# Minibinder substitutions against an actinomycete transposase IS4-like domain

A glutamate on one of the target's strands sits at the heart of this site, and lysine and arginine side chains of the starting design converge on it. The target is a transposase IS4-like domain-containing protein from Actinomycetes, possibly a single domain of it, and the binder is a 94-residue minibinder. All structures and outcomes here are computed predictions, not laboratory measurements.

Target sequence: MLVIADRGFYRFRLWADAAATGADLLFRMSAGPELPVVEPLPDGSYLSFLLDPRVRGRRSNQKHRGSAVLEEPSGPTVRVIEYEVTNRDGSGDLFCLITTILDPTDAAAAELADAYNQRWGATRSRTGLSS

Starting binder sequence: MIKISEIKYGNDIYLKIRIDGKKFWLTGNLRLDEEEEKAKVYIMKKPKSKEEGKYNPQKLIYEEEYPIEEFEKIKEDFIEFFLKKFEEVEKELQ

Folding the sequences together gives this model.
């Protein structure tokens, strides 16, 4: 089952809890996230990782206080799909999707972008056709 | 527009530079891979299209591994390194 979420639904804990159920996830991140590139993939997607903001905050405090031991930052591996969709006025909307489907042979970046777009793009006004 | 970010994760360091050009976005990536003792460089390109609704996926256009000793040199002149590399890669591809 693929759980698709629009921009604004991403929270680290939500992602972790949903992934733990065994569900496949596809979330849009806010425009312009700076996700690290761990490994590029053949279809232009890449592997990355998410950081737990609570660990990040505790690590910063430990460093500020001069602690001899810093908590190691960690987070789940994700696959990132970045693309642009050109608007009617010639401007571009940037999309950044993160997914638990790490292997592009299981689902290509274009297929995931299409799945997201059908959920939130062309189907935005499904009931609006009655007007 | 040029945007730069840096993230440390374990013993590794990840830097990203994004350049918003007229015909495409370019993203340069530099990773310090401490285990492999390499400085890994990736350049990705996201073309801009004039056709409404066109999906323009990101593509890897350059990949190179440098000895780990080169990491600080590349980081020191990060913007200049990637601007030169972008030009070199574009010339070779025509």
């Amino acid at each position: 089952m693929l759980v698709i979420a629009d921009r604004g639904f991403y929270r680290f804990r939500l992602w972790a809890d949903a992934a733990a159920t065994g569900a496949d996830l596809l979330f849009r991140m806010s425009a312009g996230p700076e996700l690290p590139v761990v490994e590029p993939l053949p279809d232009g997607s890449y592997l990355s990782f998410l950081l737990d903001p609570r660990v990040r905050g505790r690590r910063s405090n430990q460093k500020h206080r001069g602690s001899a031991v810093l908590e190691e930052p960690s987070g789940p591996t994700v696959r990132v799909i970045e693309y642009e969709v050109t608007n009617r006025d010639g401007s571009g909307d940037l999309f950044c999707l993160i997914t638990t489907i790490l292997d592009p042979t299981d689902a290509a970046a274009a297929e995931l972008a299409d799945a997201y777009n059908q959920r939130w793009g062309a189907t935005r006004s499904r009931t609006g056709l009655s007007s | 527009m040029i945007k730069i970010s840096e993230i440390k994760y374990g013993n590794d360091i990840y830097l990203k530079i994004r350049i918003d050009g007229k015909k495409f976005w370019l993203t340069g990536n530099l990773r310090l891979d401490e285990e492999e003792e390499k400085a890994k460089v990736y350049i990705m390109k996201k073309p801009k299209s004039k056709e409404e609704g066109k999906y323009n996926p990101q593509k890897l256009i350059y990949e190179e591994e440098y000895p780990i000793e080169e990491f600080e040199k590349i980081k020191e002149d990060f913007i200049e390194f990637f601007l030169k590399k972008f030009e070199e890669v574009e010339k070779e591809l025509q």

That glutamate is the target's Glu82. From there to Thr86, the target's backbone pairs with the binder's fifth strand and the residue just after it. Other binder strands cover a nonpolar patch formed by the target's Pro36, Val37, Val38 and Pro40. Every substitution below is in the binder, and each mutant is made from, and compared with, the best design so far.

## 1. p.Lys8Gln + p.Tyr42Trp

With p.Lys8Gln + p.Tyr42Trp installed, the design is predicted to be a superior binder. On the binder's fourth strand, Tyr42 rests against the target's Val37 and Pro40. Tryptophan keeps both and also reaches Val38, and its broader ring plausibly covers this nonpolar patch better. In a binder loop, Lys8 has no lasting contact, while glutamine just brushes the target's Arg59 and Pro73. The tryptophan looks the likelier contributor, but neither substitution is tested alone. Both are carried forward.

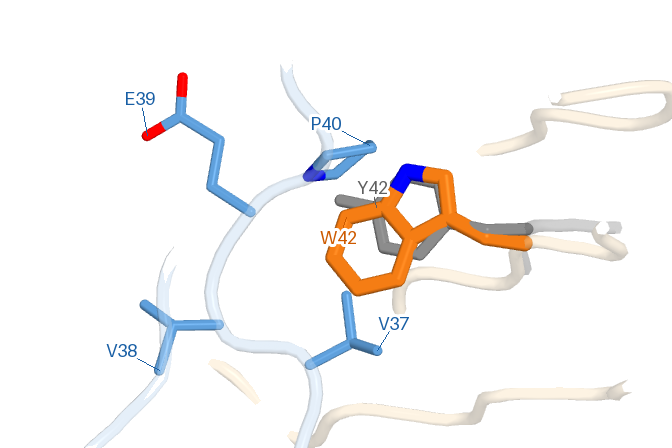
Close-up of p.Tyr42Trp, with the old side chain in gray, the new one in orange and the target's Val37, Val38, Glu39 and Pro40 in blue. Each close-up shows one of several predicted models, with close polar atoms joined by dashes; some don't hold up in repeat predictions, and the text doesn't count them.

## 2. p.Ser5Ala + p.Glu52Lys

The likely effect of p.Ser5Ala + p.Glu52Lys is that binding gets much weaker. Ser5, on the binder's first strand, only grazes the target's Glu34, and the binder's loop residue Glu52 forms a salt bridge with the target's Arg88. The mutant cannot be placed on the target with confidence, so its contacts are unknown. Losing the salt bridge may contribute, but the pair does not show which substitution matters. Neither is kept.

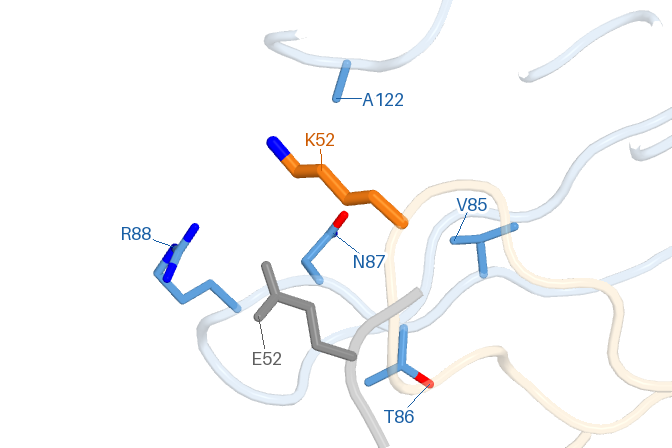
p.Glu52Lys laid onto the earlier design's pose, with the target's Thr86, Asn87 and Arg88.

## 3. p.Gly53Glu

The p.Gly53Glu mutant has a far lower predicted affinity than the best design so far. Gly53 lies on the binder's fifth strand, in light contact with the target's Val85 and Thr86, and with glutamate there no reliable binding arrangement emerges. A long, negatively charged side chain may be hard to accommodate beside a target strand that already carries Glu82 and Glu84. Glycine stays.

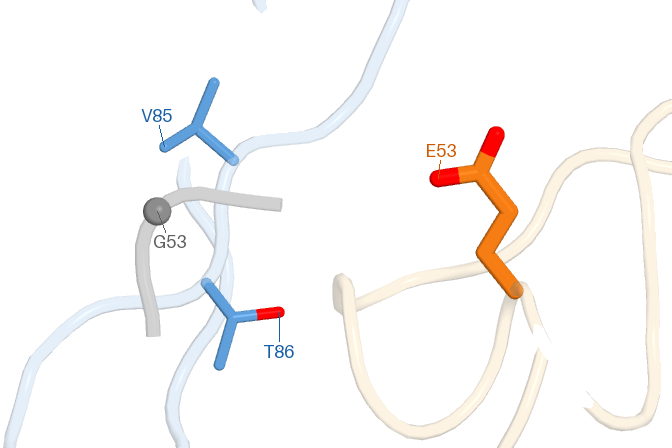
p.Gly53Glu laid onto the earlier design's pose, beside the target's Val85 and Thr86.

## 4. p.Lys46Ile

As far as binding the target goes, p.Lys46Ile is predicted to be beneficial. On the binder's fourth strand, Lys46 lies against the target's Glu82, Tyr83 and Leu94 and forms a salt bridge with Glu82. Isoleucine gives up the bridge, keeps the packing and extends it to Glu84. Meanwhile, the binder's Arg18 picks up a salt bridge with Glu82.

Isoleucine favors strand conformations, and its nonpolar surface probably suits the target's Leu94 and the carbon stems of the glutamates. A charge seems unnecessary here when another residue can supply it. The substitution is carried forward.

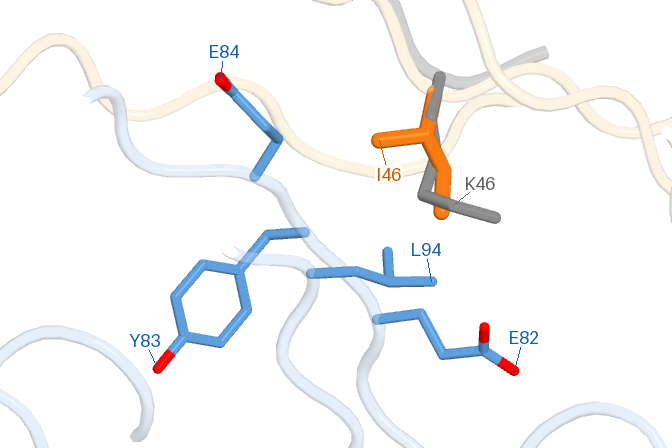
p.Lys46Ile with the target's Glu82, Tyr83, Glu84 and Leu94.

## 5. p.Tyr9Arg + p.Glu52Lys

For binding to the target, p.Tyr9Arg + p.Glu52Lys is predicted to be neutral. The binder's loop residue Tyr9 touches the target's Phe49, Leu51, Pro73 and Ser74, of which arginine retains only Phe49. Lys52 lies along the target's Arg88, as the glutamate does, and adds a hydrogen bond to its backbone.

Lysine at position 52 is therefore tolerated in this setting, which makes charge reversal alone a doubtful explanation for mutant 2. The pair is not adopted.

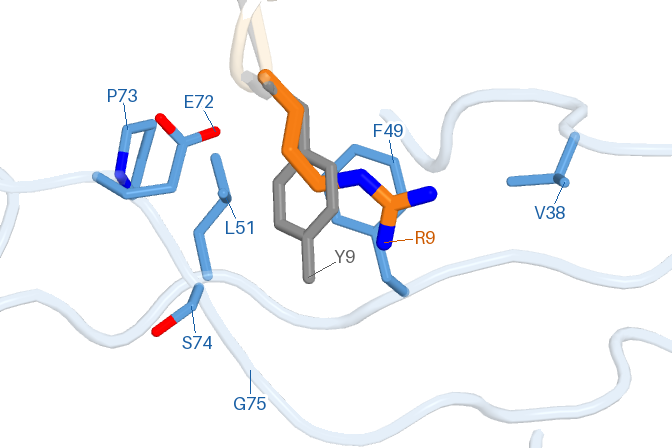
p.Tyr9Arg with the target's Phe49, Leu51, Pro73 and Ser74.

## 6. p.Glu51Lys

With p.Glu51Lys installed, the design is expected to be an equivalent binder. Whether glutamate or lysine, this binder loop residue only skims the target's Thr86. Its charge probably faces solvent, where the sign matters little. Glu51 is retained.

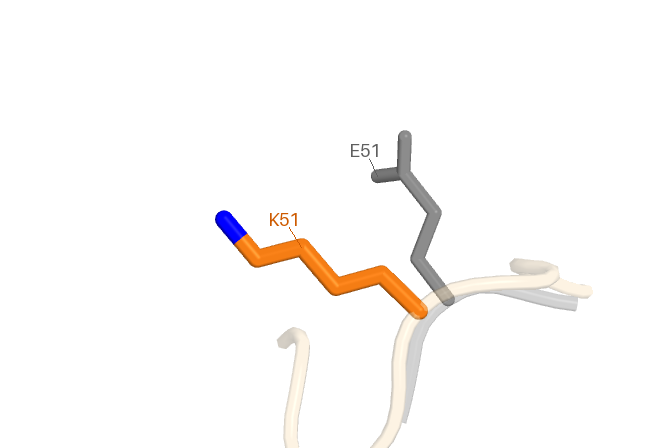
p.Glu51Lys, with no target residue close enough to be drawn.

## 7. p.Lys48Glu + p.Glu52Arg

The likely effect of p.Lys48Glu + p.Glu52Arg is that binding gets far weaker. The binder's loop residue Lys48 is in slight contact with the target's Glu84, and its replacement puts a negative charge near that acid. Arg52 leaves the target's Arg88 and only brushes Thr86. The binder shifts on the target, losing the salt bridge from its Arg18 to Glu82, along with the packing of its Trp42 on Val37 and its Ile46 on Glu84.

Since position 52 can tolerate a positive charge, repulsion at position 48 is a reasonable suspect, though arginine may behave differently from lysine. Both substitutions are dropped.

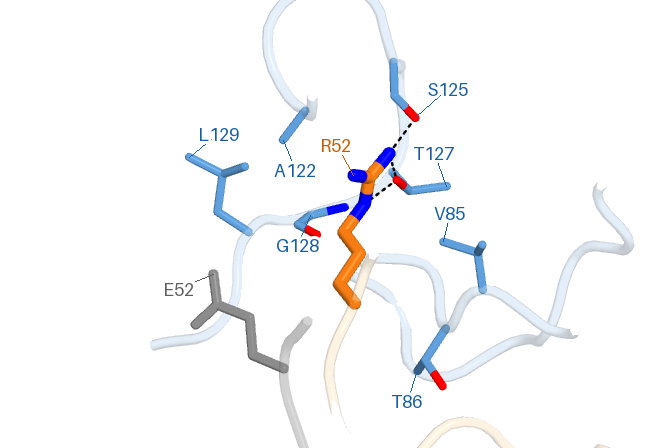
p.Glu52Arg, with the old binder laid onto the new pose, near the target's Val85, Thr86 and Ala122.

## 8. p.Tyr55Glu + p.Leu60Ser

Predicted affinity for p.Tyr55Glu + p.Leu60Ser is much lower than for the best design so far. Tyr55, on the binder's fifth strand, packs against the target's Tyr83 and the helix residues Ala110 and Ala113, and hydrogen-bonds to the Ala110 backbone. Glutamate holds none of these contacts. On the binder's sixth strand, Leu60 leans on the target's Pro40, which serine hardly reaches.

The binder moves, and its Ser49 loses a backbone hydrogen bond to the target's Thr86. Both substitutions strip away nonpolar surface, so either or both could be responsible. Neither is carried forward.

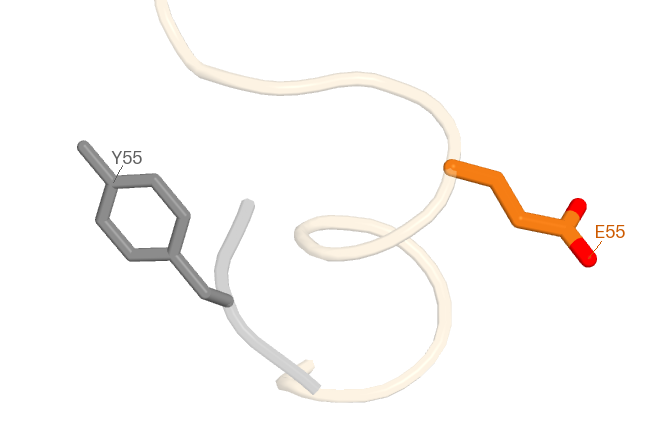
p.Tyr55Glu, with the old binder laid onto the new pose and no target residue near enough to draw.

## 9. p.Tyr9Ser

As far as binding the target goes, p.Tyr9Ser is neutral in the predictions. Serine keeps the binder's loop in touch with the target's Phe49 but gives up Leu51, Pro73 and Ser74. Together with mutant 5, this suggests that the tyrosine ring contributes little despite its broad contact. Tyr9 remains.

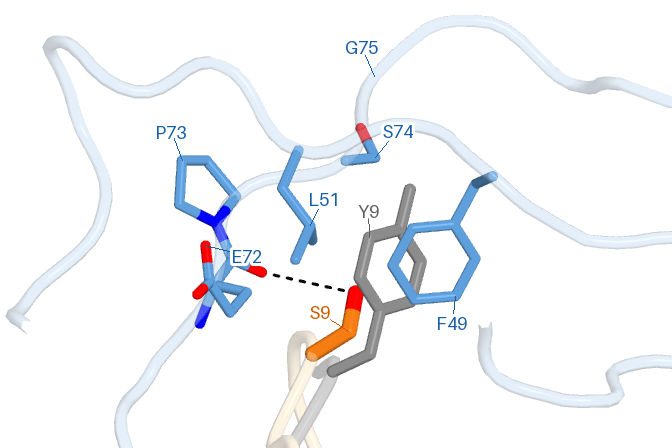
p.Tyr9Ser with the target's Phe49, Leu51, Pro73 and Ser74.

## 10. p.Ser5His + p.Pro57Phe

For binding to the target, p.Ser5His + p.Pro57Phe is predicted to be beneficial. Pro57, on the binder's fifth strand, makes only glancing contact with the target's Glu82 and Tyr83. Phenylalanine settles between the target's strand and helix, against Ile81, Tyr83, Ala109, Ala110 and Ala113. The binder's Tyr55 moves off Ala110, packs against Val85 and hydrogen-bonds to Asn117. At binder position 5, serine's faint contact with the target's Pro33 and Glu34 gives way to a histidine with no consistent partner.

The small alanines plausibly leave room for a ring, and removing proline may also help the strand. The contacts point to Phe57, although no mutant separates it from His5. Both are carried forward.

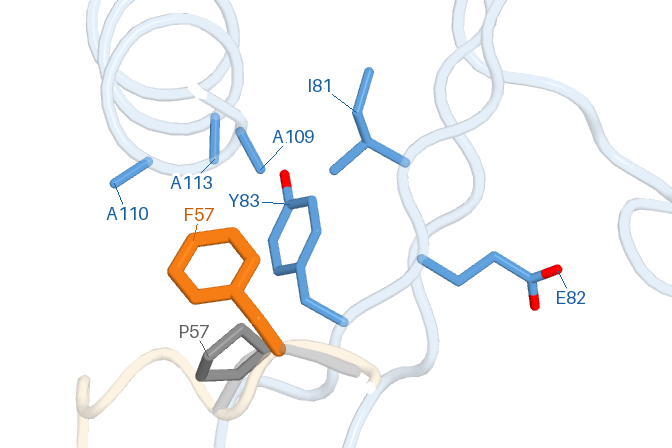
p.Pro57Phe with the target's Ile81, Tyr83, Ala109, Ala110 and Ala113.

## 11. p.Tyr9Leu + p.Lys48Asp

With p.Tyr9Leu + p.Lys48Asp installed, the design is predicted to be a greatly inferior binder. Beforehand, the binder's Tyr9 rests on the target's Glu34 and Pro36, and its Lys48 is at the edge of the target's Glu84. The mutant yields no trustworthy placement.

Position 9 accepts very different side chains on the earlier design, whereas an acid at position 48 again accompanies a large drop. Repulsion from the target's Glu84 would fit, but it is never tested alone. The pair is discarded.

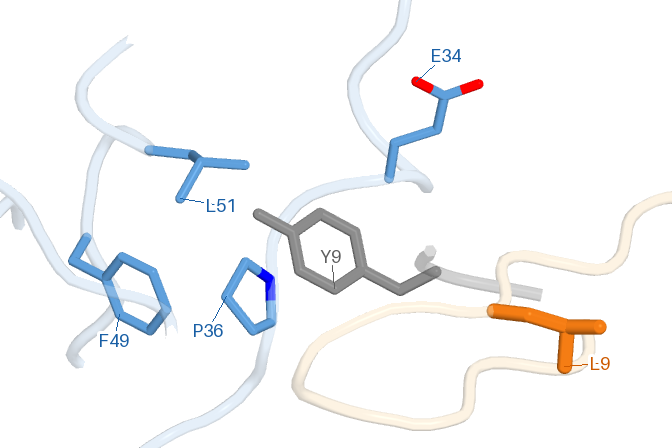
p.Tyr9Leu laid onto the earlier design's pose, with the target's Glu34, Pro36, Phe49 and Leu51.

## 12. p.Trp42Asn + p.Phe57Tyr

The likely effect of p.Trp42Asn + p.Phe57Tyr is that binding gets weaker. At binder position 42, the small, polar asparagine scarcely reaches the target's Val37 and Pro40, which tryptophan covers. At position 57, tyrosine keeps the target's Tyr83, Ala110 and Ala113 but loses Ile81 and Ala109, perhaps because its hydroxyl fits poorly in a nonpolar recess. Packing thins at both sites, and their shares of the loss cannot be separated. Trp42 and Phe57 stay.

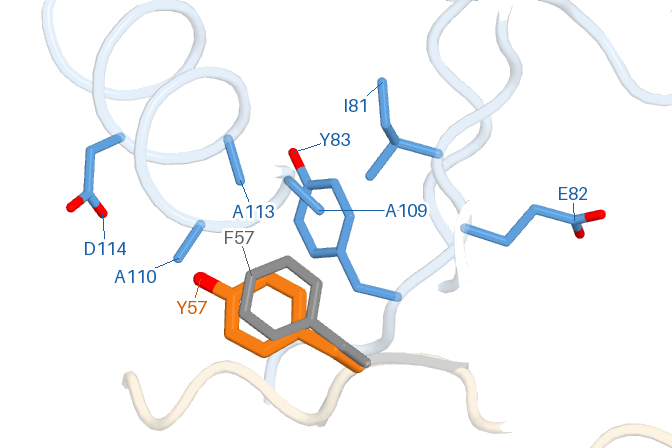
p.Phe57Tyr with the target's Ile81, Tyr83, Ala109, Ala110 and Ala113.

## 13. p.Asn11Asp

The p.Asn11Asp mutant has a predicted affinity similar to that of the best design so far. In a binder loop, Asn11 lies against the target's Pro73. Aspartate instead forms salt bridges with the target's Arg59 and Lys63, plus a backbone hydrogen bond to Arg59. Exposed charge pairs compete with water, which may be why these bring no net gain. The substitution is not kept.

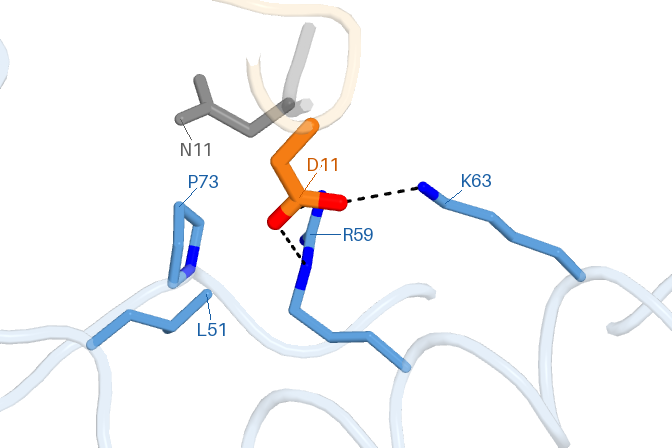
p.Asn11Asp with the target's Leu51, Arg59, Lys63 and Pro73.

## 14. p.Arg18Lys + p.Ser49Ile

As far as binding the target goes, p.Arg18Lys + p.Ser49Ile is predicted to be strongly detrimental. Arg18, on the binder's second strand, forms a salt bridge with the target's Glu82, and the binder's loop residue Ser49 makes a backbone hydrogen bond to the target's Thr86. Neither replacement holds a stable contact. The binder is displaced, and although its Lys16 takes up Glu82, its Asp12 and Ile13 lose the target's Arg59 and Pro73.

Lysine may lack arginine's reach, and the branched isoleucine may reshape the loop. Either could explain the result, and both are dropped.

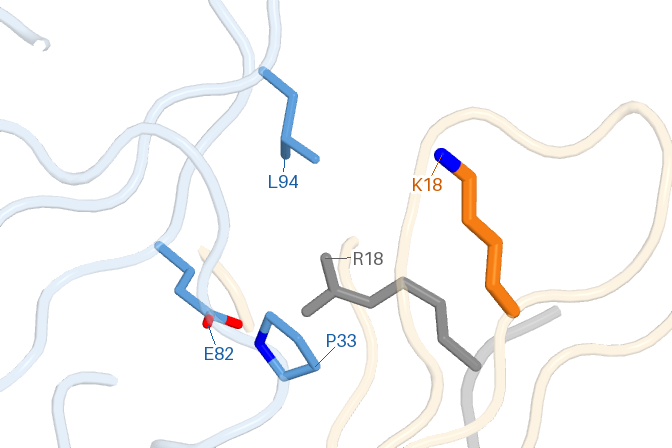
p.Arg18Lys with the target's Pro33, Glu82 and Leu94.

## 15. p.Asn11Gln + p.Glu52Gln

For binding to the target, p.Asn11Gln + p.Glu52Gln is expected to be neutral. The binder's Gln11 keeps the target's Pro73, reaches Leu51 and hydrogen-bonds to Arg59, while the binder's Asp12 loses its salt bridge to that arginine. Gln52 gives up the salt bridge with the target's Arg88 but packs against it and Asn87. These loops appear able to trade one polar contact for another at little cost. The best design so far is unchanged.

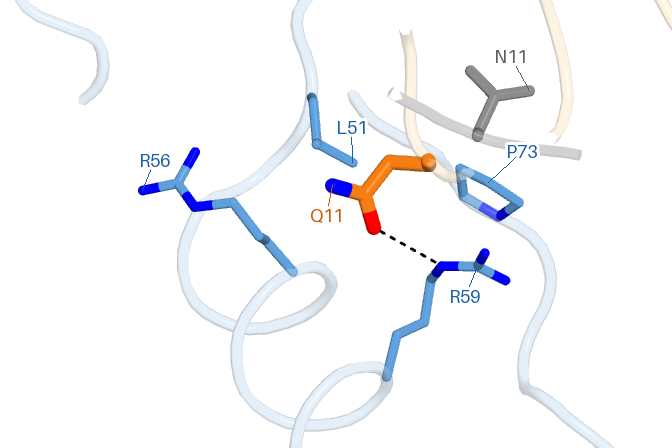
p.Asn11Gln with the target's Leu51, Arg56, Arg59 and Pro73.

## 16. p.Gly53Asn + p.Asn56Lys

With p.Gly53Asn + p.Asn56Lys installed, the design is modelled as an equivalent binder. Both positions on the binder's fifth strand keep their backbone pairing, 53 with the target's Thr86 and 56 with its Glu84. Lys56 loses the side-chain hydrogen bond that asparagine makes to Glu84.

The backbone bonds seem to matter more than that side-chain bond. Position 53 can also take more than glycine here, so the drop in mutant 3 may reflect glutamate's charge or length. The pair is not carried forward.

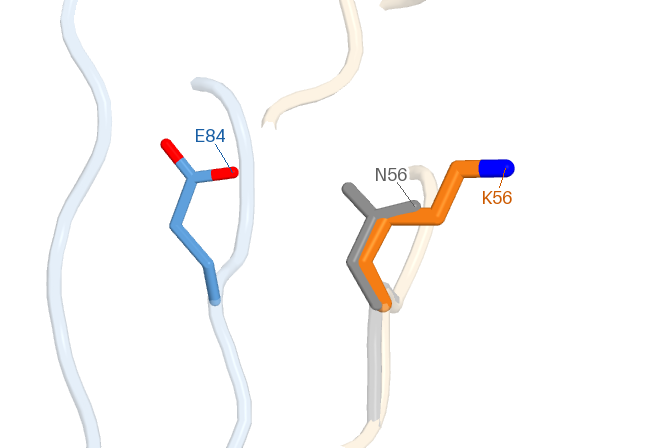
p.Asn56Lys beside the target's Glu84.

## 17. p.Tyr55Phe

The likely effect of p.Tyr55Phe is that binding gets neither stronger nor weaker. Without the hydroxyl, the binder loses its hydrogen bond to the target's Asn117 and its contact with Asp114. The ring still lies against the target's Val85, Ala113 and Asn117, and now Tyr83 as well. Set beside mutant 8, this suggests that the ring is the useful part. Tyr55 is retained.

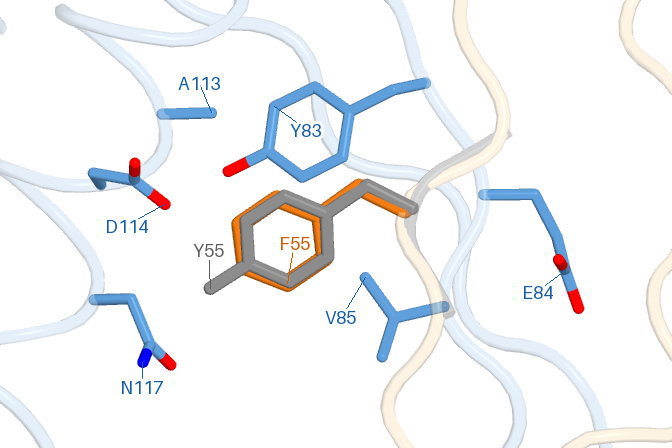
p.Tyr55Phe with the target's Tyr83, Val85, Ala113, Asp114 and Asn117.

## 18. p.Arg31Pro

Against the best design so far, p.Arg31Pro has a far lower computed affinity. Arg31, on the binder's third strand, packs against the target's Val38 and hydrogen-bonds to its backbone. Proline does neither, and the binder's salt bridges from Asp12 to Arg59 and from Arg18 to Glu82 also disappear. Proline lacks a backbone NH and fits poorly in strands, so a distorted sheet may add to the direct loss. Arg31 stays.

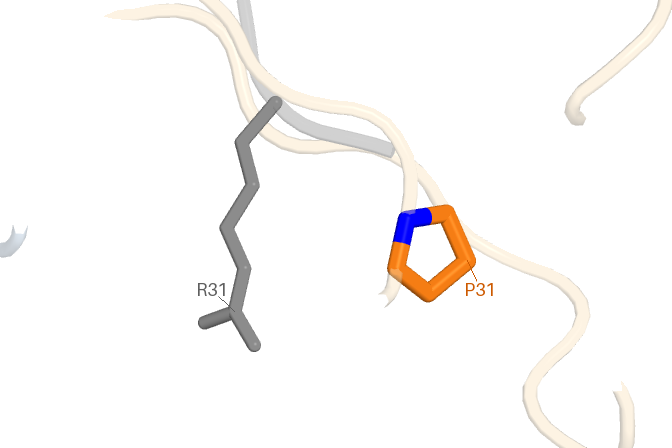
p.Arg31Pro, with the old binder laid onto the new pose and no target residue within drawing range.

## 19. p.Asn11Gly + p.Lys16Glu

As far as binding the target goes, p.Asn11Gly + p.Lys16Glu is predicted to be highly detrimental. Lys16, on the binder's second strand, hydrogen-bonds to the target's Tyr46 and the backbone of Leu35. Glutamate cannot donate those bonds, makes no lasting contact and brings negative charge near the target's Glu82. The binder's Gly11 leaves the target's Pro73 and only grazes Glu72.

Position 11 tolerates other substitutions, which points toward position 16, although glycine could also loosen the loop. Neither substitution is kept.

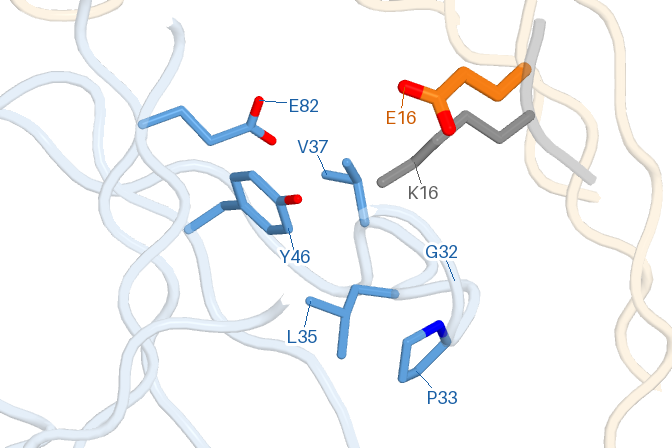
p.Lys16Glu with the target's Leu35, Val37, Tyr46 and Glu82.

## The final design

The best design overall is mutant 10, which carries p.Ser5His + p.Lys8Gln + p.Tyr42Trp + p.Lys46Ile + p.Pro57Phe. It is predicted to bind far better than the starting design, and its interface is modelled with confidence.

Final binder sequence: MIKIHEIQYGNDIYLKIRIDGKKFWLTGNLRLDEEEEKAKVWIMKIPKSKEEGKYNFQKLIYEEEYPIEEFEKIKEDFIEFFLKKFEEVEKELQ

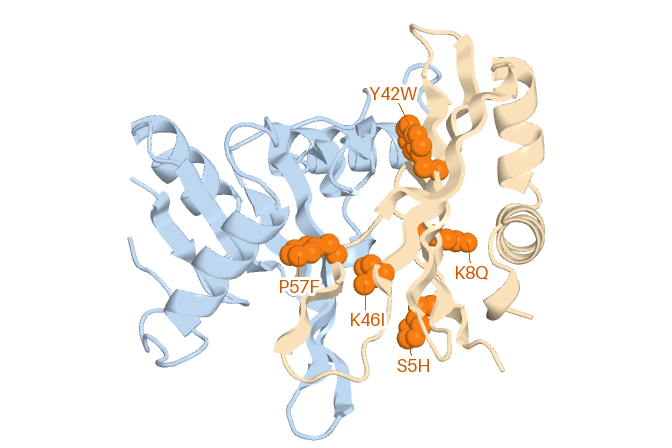
The final complex, with the target in pale blue, the binder in pale orange and the side chains that differ from the start as orange spheres.

## What this target wants from a binder

The predictions favor a binder strand paired with the target's backbone from Glu82 to Thr86, flanked by nonpolar packing. Isoleucine at binder position 46, against the target's Tyr83 and Leu94, is the one gain traced to a single substitution. The favored designs also have tryptophan at 42 over the target's Val37 and Pro40, phenylalanine at 57 between its Tyr83 and the helix alanines, and an aromatic ring at 55.

Among polar contacts, the predictions favor keeping the binder's Arg31 at the target's Val38 backbone. With less certainty, they favor its Lys16 at the target's Leu35 and Tyr46, its Arg18 at Glu82 and its Ser49 at Thr86. Binder loop positions 9, 11, 51 and 52 accept some variation, but none of it brings a predicted gain.

The predictions disfavor proline at binder position 31 and glutamate at 53. Paired substitutions also argue against acids at 16, 48 and 55, and against small polar residues at 42 and 60. Overall, they favor covering the target's nonpolar patches and keeping new negative charge away from its Glu82 and Glu84.